The target is the Co2+/Mg2+ efflux protein ApaG from Bacteroidota.

Target sequence: METATSSGIRIIVESVYSEHHSMPAASRYLYLYKISIRNLNPFPVQLQKRHWIITSGTGRVEHVWGEGVIGEYPLLATNEVFEYTSSCPLETAIGIMEGEYTFENKISGAYFEVEIPRFLLLAPILLN

Starting antibody Fv, with heavy (HC) and light (LC) chains each numbered sequentially: VH: EVQLVESGGGVVQPGRSLRLSCAASGFTFSNYSMHWVRQAPGKGLEWVAVIFKYGSSPYYADSVKGRFTISRDNSKSTLYLQMNNLRAEDTAVYYCAREDWYYNPERMSLTDFFAYWGQGTLVTVSS VL: QSVLTQPPSVSAAPGQKVTISCSGSSSNIGSYKLSWYQQLPGTAPKLLIYDNNLRASGIPDRFSGSKSGTSATLGITGLQTGDEADYYCGTSGVFEKGPVFGGGTKLTVL

Computed backbone of the complex, before any changes:
Amino acid sequence: METATSSGIRIIVESVYSEHHSMPAASRYLYLYKISIRNLNPFPVQLQKRHWIITSGTGRVEHVWGEGVIGEYPLLATNEVFEYTSSCPLETAIGIMEGEYTFENKISGAYFEVEIPRFLLLAPILLN
Amino acid sequence: EVQLVESGGGVVQPGRSLRLSCAASGFTFSNYSMHWVRQAPGKGLEWVAVIFKYGSSPYYADSVKGRFTISRDNSKSTLYLQMNNLRAEDTAVYYCAREDWYYNPERMSLTDFFAYWGQGTLVTVSS
Amino acid sequence: QSVLTQPPSVSAAPGQKVTISCSGSSSNIGSYKLSWYQQLPGTAPKLLIYDNNLRASGIPDRFSGSKSGTSATLGITGLQTGDEADYYCGTSGVFEKGPVFGGGTKLTVL
């Protein structure tokens, strides 16, 4: 479980390896992660964009840019929480995810970035 | 054509055991996680158990945990359910179902669903 | 155990439209994608919709699905007598959770 708070937004991440969606013999490892987002600002905010930085066990880095999360643009009042689950495929049994969300202050119209804390993706196979 | 055919259902007394089989054909069985889903007469669907494609770490509904064992033989393309200490509330049609999944790379989202079901086998637990 | 709530029955005349709702909580339907299954009398369930709104192979476009927050809807237009069946919503869990089904809705075509 990893946590970061930046620009008044708290991000909590949990991750787990999915054995049944993975095929290690074909170098396919799937990881699930759950993100919890809480707005600590005194104004409403809306998540507009995401940017993921994904580093595989070979050191290969991939950047993923997208609109919203899971096809949604969460609007959060003060202290409101949005939680979602998503997934990351890798070619390796180990990797790292990190990145940022872009939020909009719904009162001022200003955009600001929010840190997604770095978290490890680890398949149990490496522990044997 | 994907086919799933359950067998081994029947009438048994409470406290007895029964073993169900599901014969799979028309696909590479070893590439898929498999489930048992049951339906009591006049009732809705209840998930029972899953076994992953490599046979490790099967997972059970609380109502059957410790009494039922899911297993598979990939060389025979067959799924099994060993049902011990049967109770009247285990009376149901038992379906085997193949888990399919879809990954949307744009949303980075995953969904599991049951595209293929067998026709079921009836288990009746009565004294 | 998580519960997905569906109305126990709905009815409509041939040619009309019907909707079937499925509601739950953020811990089951809010975070997961939804599927819909049709069960004709005496038969196994059949997949209609997956990933909230994608039709399974061979399913006509008069069947549709949508999801918003903790609520989902199956829509059926051009209702036919052959549509008379039980309909189930379901989530397939992530994080090693088992699937959860709704209680089912009996559709009667009058």
């Amino acid at each position: 479980m990893e946590t970061a708070t930046s620009s008044g937004i708290r991000i909590i991440v949990e991750s787990v390896y999915s054995e049944h969606h993975s095929m290690p013999a074909a170098s396919r490892y799937l990881y699930l992660y759950k993100i919890s987002i809480r707005n600590l600002n005194p104004f409403p905010v809306q998540l507009q964009k995401r940017h993921w930085i994904i580093t595989s066990g070979t050191g290969r880095v991939e950047h993923v840019w997208g609109e919203g999360v899971i096809g949604e643009y969460p609007l959060l009042a003060t202290n409101e929480v949005f939680e979602y689950t998503s997934s990351c495929p890798l070619e390796t049994a180990i990797g790292i995810m990190e990145g940022e969300y872009t939020f909009e202050n719904k009162i001022s119209g200003a955009y600001f970035e929010v840190e997604i804390p770095r978290f490890l993706l680890l398949a149990p196979i490496l522990l044997n | 054509e994907v086919q799933l055919v359950e067998s081994g259902g029947g009438v048994v007394q409470p406290g007895r055991s029964l073993r169900l089989s599901c014969a799979a054909s028309g696909f590479t069985f070893s590439n898929y996680s498999m489930h048992w889903v049951r339906q009591a007469p006049g009732k809705g669907l209840e998930w029972v158990a899953v076994i992953f494609k490599y046979g490790s770490s099967p997972y059970y509904a609380d109502s059957v945990k410790g009494r039922f064992t899911i297993s598979r033989d990939n060389s025979k393309s067959t799924l099994y359910l060993q049902m011990n200490n049967l109770r009247a509330e285990d009376t149901a049609v038992y379906y085997c179902a193949r888990e399919d999944w879809y990954y949307n790379p744009e949303r980075m989202s995953l969904t599991d669903f049951f595209a293929y079901w067998g026709q079921g086998t009836l288990v009746t637990v009565s004294s | 155990q998580s519960v997905l709530t569906q109305p126990p029955s709905v009815s409509a005349a041939p040619g009309q439209k019907v909707t079937i709702s499925c509601s739950g909580s953020s811990s089951n339907i809010g975070s997961y994608k939804l599927s819909w299954y049709q069960q004709l009398p005496g038969t196994a369930p059949k997949l209609l919709i997956y990933d909230n709104n994608l039709r399974a192979s061979g399913i006509p476009d008069r069947f549709s699905g949508s999801k918003s927050g903790t609520s989902a809807t199956l829509g059926i237009t051009g209702l036919q007598t052959g549509d008379e069946a039980d309909y189930y919503c379901g989530t397939s869990g992530v994080f090693e959770k088992g699937p959860v089904f709704g209680g089912g809705t009996k559709l009667t075509v009058l």

All structures and effects on binding are a prediction model's presumably reasonable guesses, and none has been measured.

## Variant 1

HC Glu99→Gln + HC Tyr103→His ranks worse than the starting design, which remains the parent sequence. HC Glu99 lightly contacts target His20 and His21, while HC Tyr103 rests against target Ser87 and Pro89. Losing a charge beside the histidines or shrinking the aromatic ring may be costly, but the variant cannot be placed reliably on the target, so its contacts are unknown.

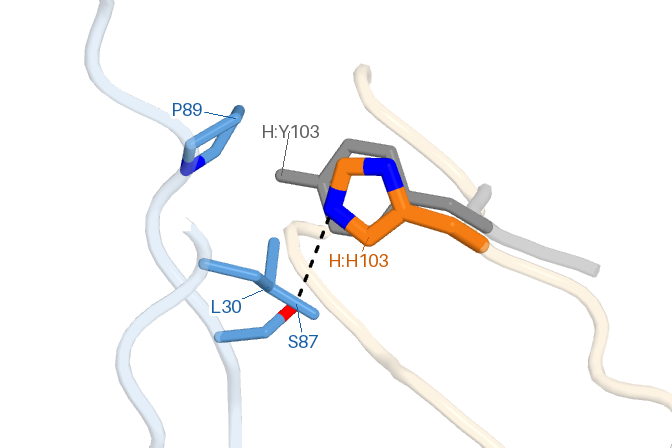
HC Tyr103→His is shown with the old side chain in gray, the new one in orange, and target Leu30, Ser87 and Pro89 in blue. Each close-up shows one of several predicted models, with close polar atoms joined by dashes; a bond that most other predictions lack is treated as absent in the text.

## Variant 2

HC Tyr103→Arg + LC Tyr32→Arg + LC Phe95→Gln is predicted to diminish binding and is dropped. In the parent sequence, LC Phe95 lies against target Val16, Leu32, Tyr33 and Lys34, and LC Tyr32 grazes target Thr85. No dependable binding geometry emerges for the variant. Exchanging three aromatic rings for flexible polar side chains plausibly sacrifices nonpolar packing.

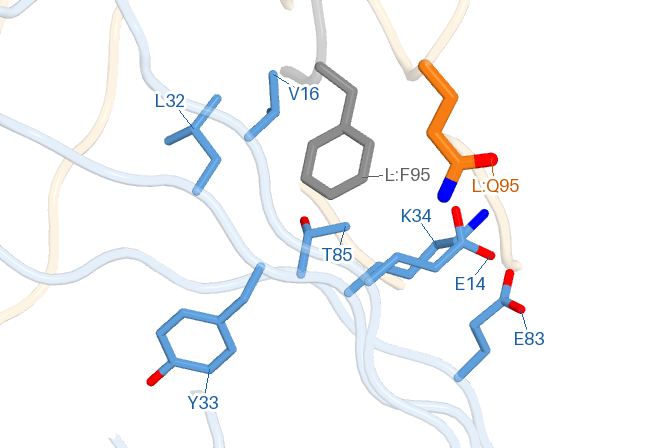
LC Phe95→Gln is overlaid on the parent pose beside target Val16, Leu32, Tyr33 and Lys34.

## Variant 3

Predicted binding is weaker with HC Ser109→Asp + HC Leu110→Tyr + LC Tyr32→Gln, so the parent sequence stands. HC Leu110 sits against target His21 and Leu30, and HC Ser109 skims target Ser86 and Ser87. Tyrosine may crowd the first site, or aspartate may lack a partner for its charge, though the variant's placement is too uncertain to tell.

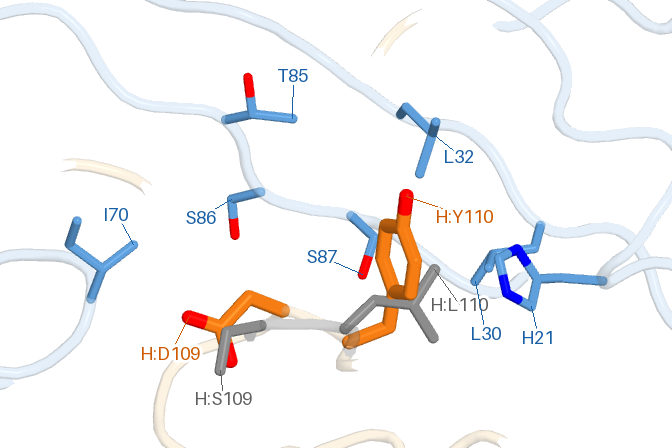
HC Ser109→Asp + HC Leu110→Tyr appears with target His21, Leu30, Ser86 and Ser87.

## Variant 4

The variant carrying HC Met108→Gln + HC Asp112→Arg is predicted to bind more weakly and is set aside. HC Met108 contacts target Trp52 and Val64 while its backbone hydrogen-bonds to target Ser86 and Ser87. HC Asp112 hydrogen-bonds to target His21. The new contacts are unresolved, but glutamine probably suits the hydrophobic patch less well, and arginine cannot replace aspartate as a hydrogen-bond acceptor.

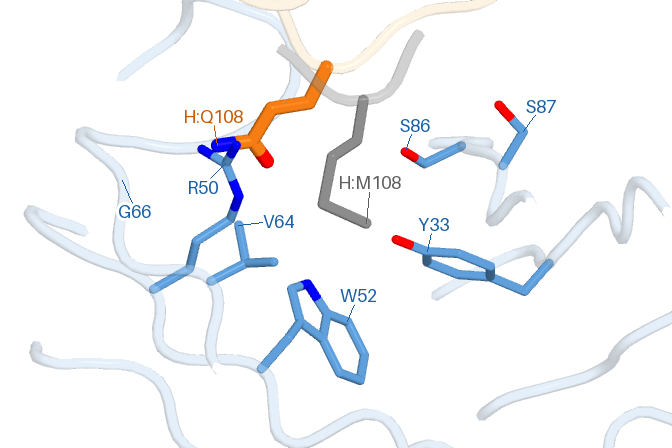
HC Met108→Gln is overlaid on the parent pose near target Trp52, Val64, Ser86 and Ser87.

## Variant 5

HC Tyr54→His + HC Met108→Tyr ranks worse and is not kept. HC Tyr54 has only marginal contact with target Glu19 and Pro24, whereas HC Met108 is closely engaged. A rigid ring may fit beside target Trp52 less readily than flexible methionine, although the modelled complex is unreliable and neither substitution is tested alone.

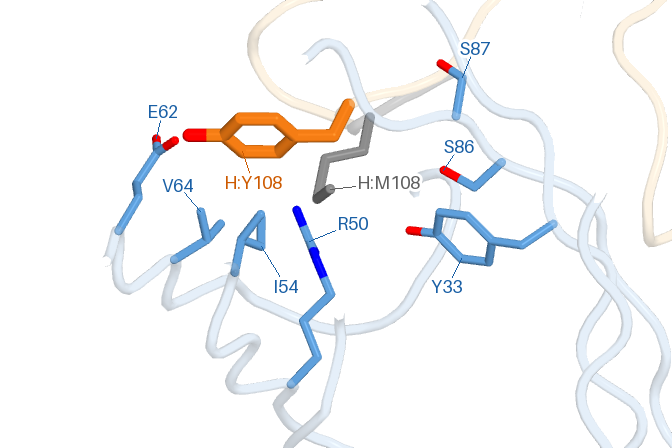
HC Met108→Tyr is drawn among target Tyr33, Arg50, Ile54 and Val64.

## Variant 6

With HC Ser57→Asp + HC Trp101→Tyr + HC Tyr103→Asp, predicted binding is weaker, leaving the parent sequence unchanged. HC Ser57 has no consistent partner, but HC Trp101 leans on target His21 and HC Tyr103 on target Ser87 and Pro89. Reduced aromatic surface in CDR-H3 is a possible cause, which the variant's ill-defined pose cannot confirm.

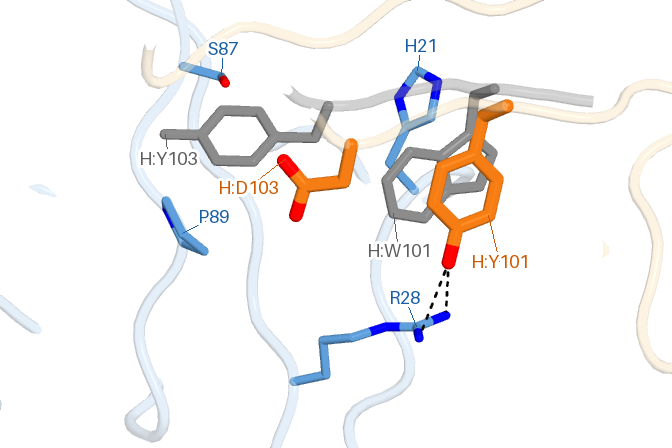
HC Trp101→Tyr + HC Tyr103→Asp is shown with target His21, Arg28, Ser87 and Pro89.

## Variant 7

HC Trp101→Tyr + LC Val94→Ile + LC Phe95→Lys is predicted to diminish binding and is discarded. LC Val94 originally meets target Thr85, and LC Phe95 covers the patch around target Val16 and Leu32. The new arrangement is uncertain, but lysine would bring a positive charge to nonpolar surface near target Lys34, a likely mismatch.

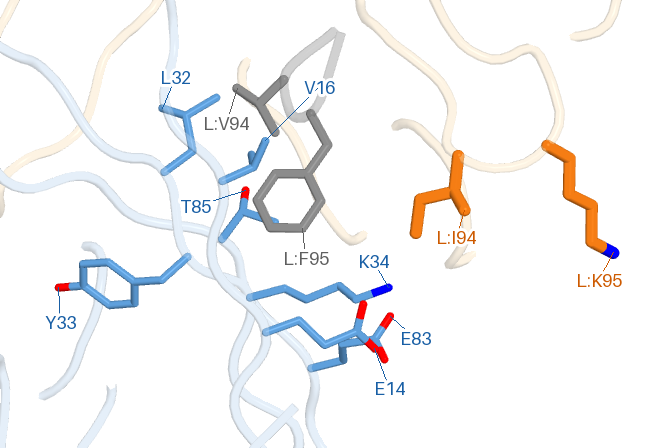
LC Val94→Ile + LC Phe95→Lys is overlaid on the parent pose with target Val16, Leu32, Lys34 and Thr85.

## Variant 8

HC Ser33→Arg + HC Lys53→Arg + HC Ser109→Thr ranks worse, and the parent sequence is retained. HC Ser33 just reaches target His20, and HC Lys53 hydrogen-bonds to the backbone of target Ser22. Two bulky arginines may be hard to accommodate against this loop, but without a trustworthy pose the cause remains open.

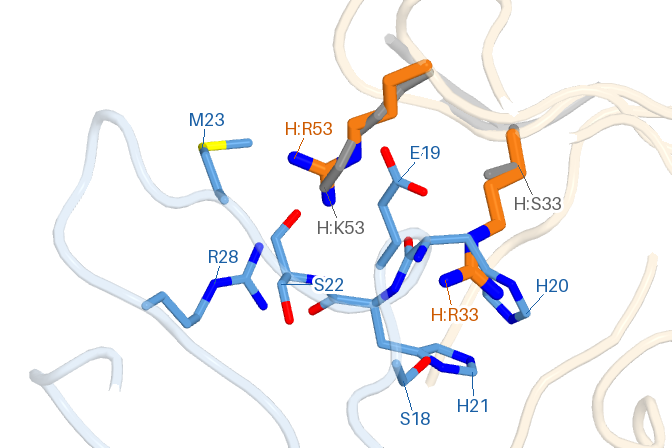
HC Ser33→Arg + HC Lys53→Arg is overlaid on the parent pose beside target Glu19, His20, His21 and Ser22.

## Variant 9

An Fv with HC Trp101→Tyr + HC Glu106→Phe + HC Leu110→Met is predicted to bind more weakly and is not carried forward. HC Trp101 and HC Leu110 both contact target His21, so changing them together may disturb that fit. HC Glu106 bonds to target Arg50 through its backbone, which says little about side-chain preference. The variant's own contacts cannot be assigned.

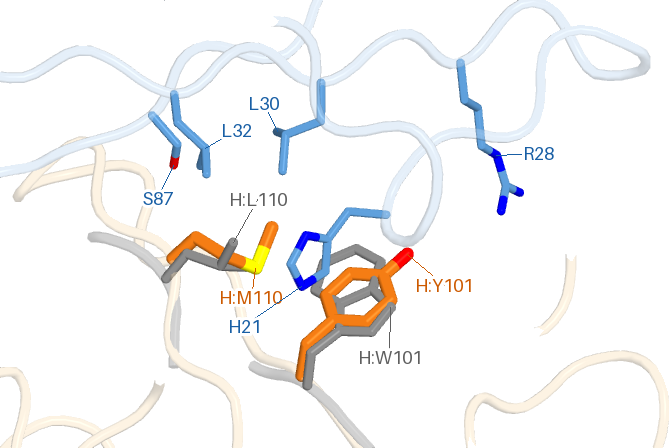
HC Trp101→Tyr + HC Leu110→Met appears with target His21, Arg28 and Leu30.

## Variant 10

HC Arg107→Tyr + LC Phe95→Trp is predicted to boost binding, and this variant becomes the parent sequence. Where HC Arg107 only brushes the surface, tyrosine settles against target Ile70 and Gly71. LC Trp95 keeps the contacts with target Val16, Tyr33 and Lys34 and trades Leu32 for Ser15. Both rings offer broad packing surfaces, and either or both could account for the gain.

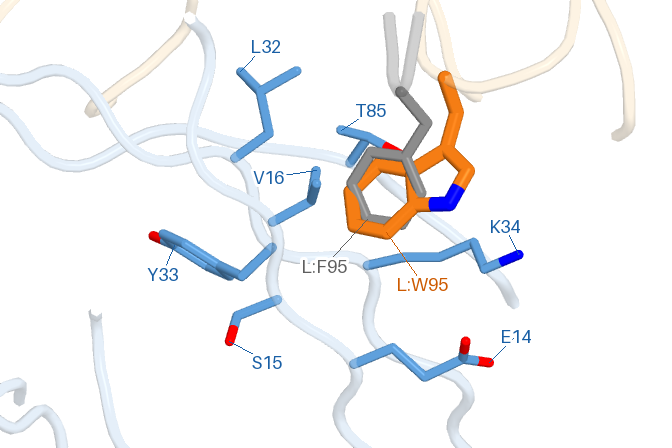
LC Phe95→Trp is shown with target Ser15, Val16, Leu32, Tyr33 and Lys34.

## Variant 11

Predicted binding is stronger with HC Leu110→Val, which joins the parent sequence. Valine preserves leucine's contacts with target His21 and Leu30 and gives up one with Ser87. These contacts do not explain the gain by themselves, though a shorter hydrophobic side chain may let the loop sit more comfortably.

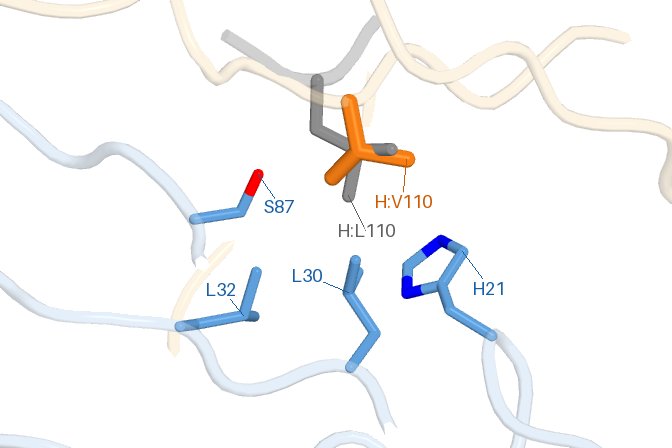
HC Leu110→Val is drawn beside target His21, Leu30, Leu32 and Ser87.

## Variant 12

HC Phe52→Leu + HC Ser109→Thr + LC Pro99→Met ranks better, and all three substitutions are kept. HC Thr109 reaches target Ile70, plausibly through its added methyl group, whereas serine only skims target Ser86 and Ser87. HC Leu52 maintains contact with target His20, and LC position 99 has no stable partner before or after. The same threonine appears in variant 8, which ranks worse, so the accompanying changes seem to matter.

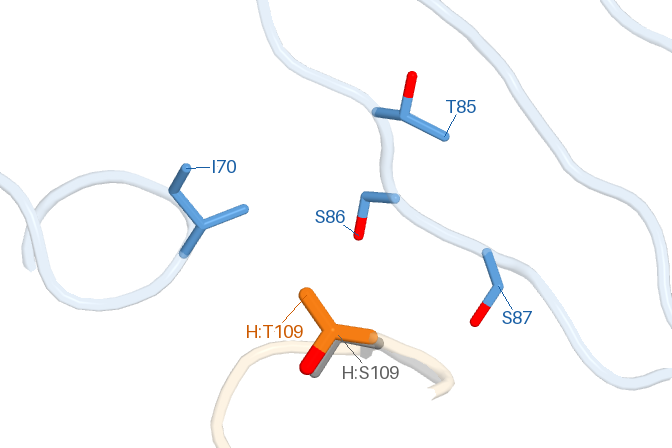
HC Ser109→Thr appears with target Ile70, Thr85, Ser86 and Ser87.

## Variant 13

HC Tyr107→Gln leaves predicted binding about the same, and the parent sequence keeps tyrosine. Glutamine still lies against target Ile70 and Gly71, although the hydrogen bond from this position's backbone to target Ser86 disappears. An aromatic ring therefore seems unnecessary for covering this patch.

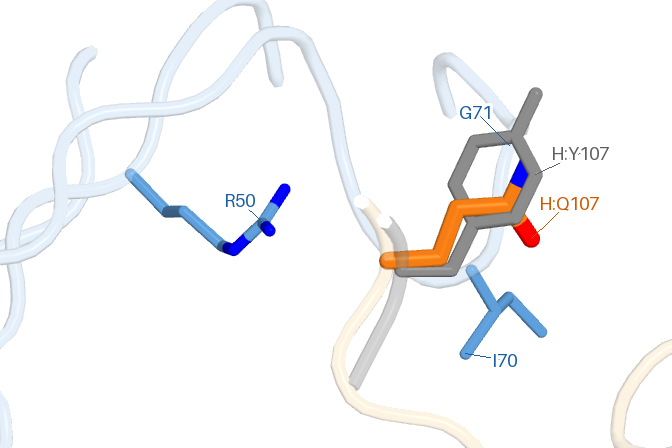
HC Tyr107→Gln is shown near target Arg50, Ile70 and Gly71.

## Variant 14

The variant with HC Lys53→Tyr + HC Glu99→Asp + LC Gly30→Ala is predicted to bind more tightly and becomes the parent sequence. HC Tyr53 retains the hydrogen bond to the backbone of target Ser22 and shifts its packing from His20 to Ser22. The shorter HC Asp99 keeps the bond to target His20 and also nestles against it. LC position 30 remains peripheral, near target Ile70.

Elsewhere, HC Ser33 gains a hydrogen bond to target His20, HC Tyr54 and HC Ser57 gain bonds to target Glu19, and LC Ser31 loses one to the backbone of target Glu83. A better-connected polar network around the histidine loop may explain the result, but no single substitution can be credited.

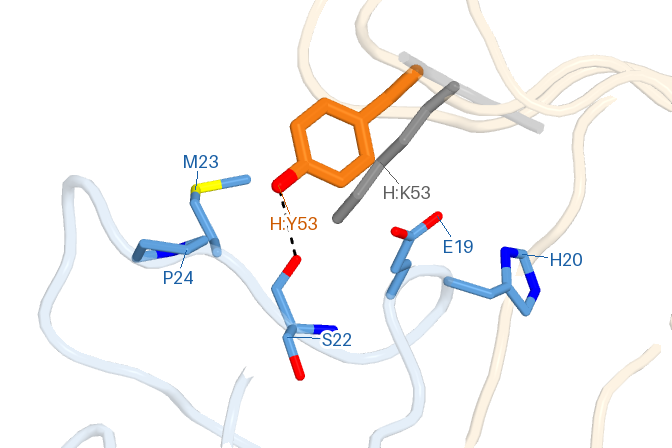
HC Lys53→Tyr is drawn with target Glu19, His20, Ser22, Met23 and Pro24.

## Variant 15

HC Leu52→Phe + HC Asp99→Glu + HC Met108→Gly ranks far worse and is rejected. Glycine preserves the backbone bonds to target Ser86 and Ser87 but has no side chain to meet Trp52. HC Phe52 lacks leucine's contact with target Glu19, and HC Glu99 scarcely reaches target His20. The bonds from HC Ser33 to target His20 and HC Ser57 to target Glu19 also vanish. The large drop may reflect damage at both sites.

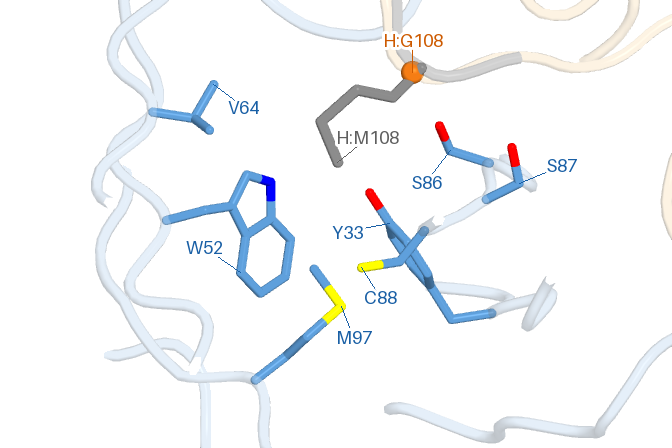
HC Met108→Gly appears among target Trp52, Val64, Ser86 and Ser87.

## Variant 16

Predicted binding is much weaker with HC Ser57→Arg + HC Thr109→Asp, so neither is adopted. HC Arg57 replaces a hydrogen bond to target Glu19 with a salt bridge, while HC Asp109 loses the contact with target Ile70. HC Tyr54 exchanges its bond to target Glu19 for contact with Pro24, and HC Tyr53 gains a bond to the backbone of target Met23. The new interactions apparently fail to compensate, perhaps because a partly buried, unpaired aspartate is costly, a reading that also fits variant 3.

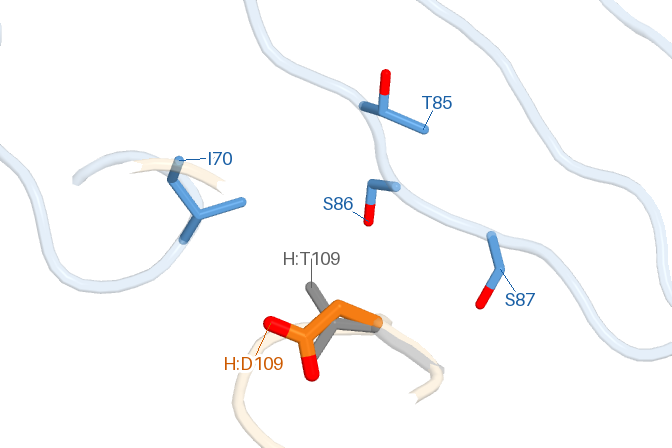
HC Thr109→Asp is shown beside target Ile70, Thr85, Ser86 and Ser87.

## Variant 17

HC Ser33→Val ranks about level with the parent sequence, which retains serine. Valine touches target His20 instead of hydrogen-bonding to it. HC Tyr53 transfers its packing and hydrogen bond from target Ser22 to His20, and HC Tyr54 loses its bond to target Glu19. Added nonpolar contact may roughly offset the polar losses.

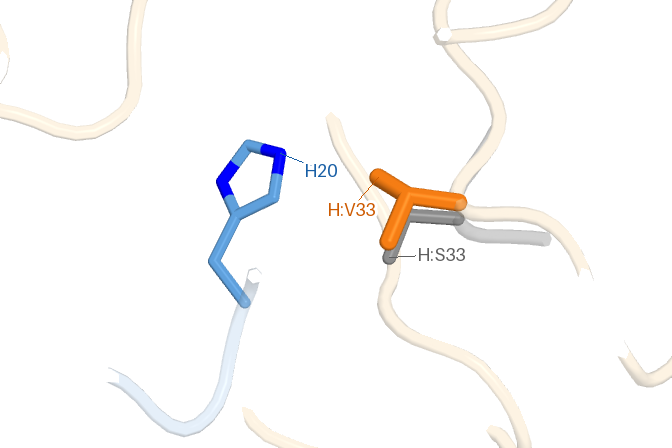
HC Ser33→Val is drawn next to target His20.

## Final design and target preferences

The best design overall is variant 14, which ranks far better than the start. It carries HC Phe52→Leu + HC Lys53→Tyr + HC Glu99→Asp + HC Arg107→Tyr + HC Ser109→Thr + HC Leu110→Val + LC Gly30→Ala + LC Phe95→Trp + LC Pro99→Met, and its interface is predicted with confidence.

Final sequence: VH: EVQLVESGGGVVQPGRSLRLSCAASGFTFSNYSMHWVRQAPGKGLEWVAVILYYGSSPYYADSVKGRFTISRDNSKSTLYLQMNNLRAEDTAVYYCARDDWYYNPEYMTVTDFFAYWGQGTLVTVSS VL: QSVLTQPPSVSAAPGQKVTISCSGSSSNIASYKLSWYQQLPGTAPKLLIYDNNLRASGIPDRFSGSKSGTSATLGITGLQTGDEADYYCGTSGVWEKGMVFGGGTKLTVL

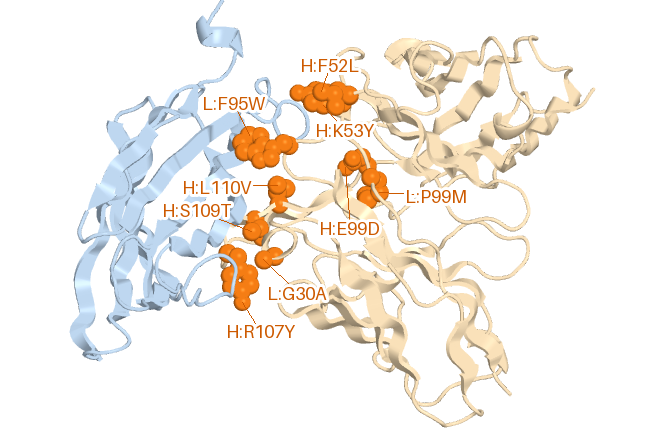
The whole final complex shows the target in pale blue, the binder in pale orange, and side chains that differ from the start as orange spheres.

Around target Glu19 to Ser22, the predictions favor hydrogen-bonding partners: aspartates at HC 99 and 112 for the histidines, and hydroxyl-bearing residues at HC 53, 54 and 57. HC Leu52, Trp101 and the compact Val110 supply nonpolar support, while HC 33 accepts serine or valine.

Along target Ser86 and Ser87, they favor backbone bonding from HC Met108, whose flexible hydrophobic side chain reaches target Trp52. HC Tyr103 covers target Pro89, and target Ile70 is met by HC Thr109 and either tyrosine or glutamine at HC 107. At LC 95, a large aromatic suits the patch around target Val16, Tyr33 and Lys34.

The predictions disfavor aspartate at HC 109, glutamine or lysine at LC 95, and the tested replacements of HC Trp101, Tyr103 and Met108. These cautions come from combined substitutions, so each is an inference about the individual position.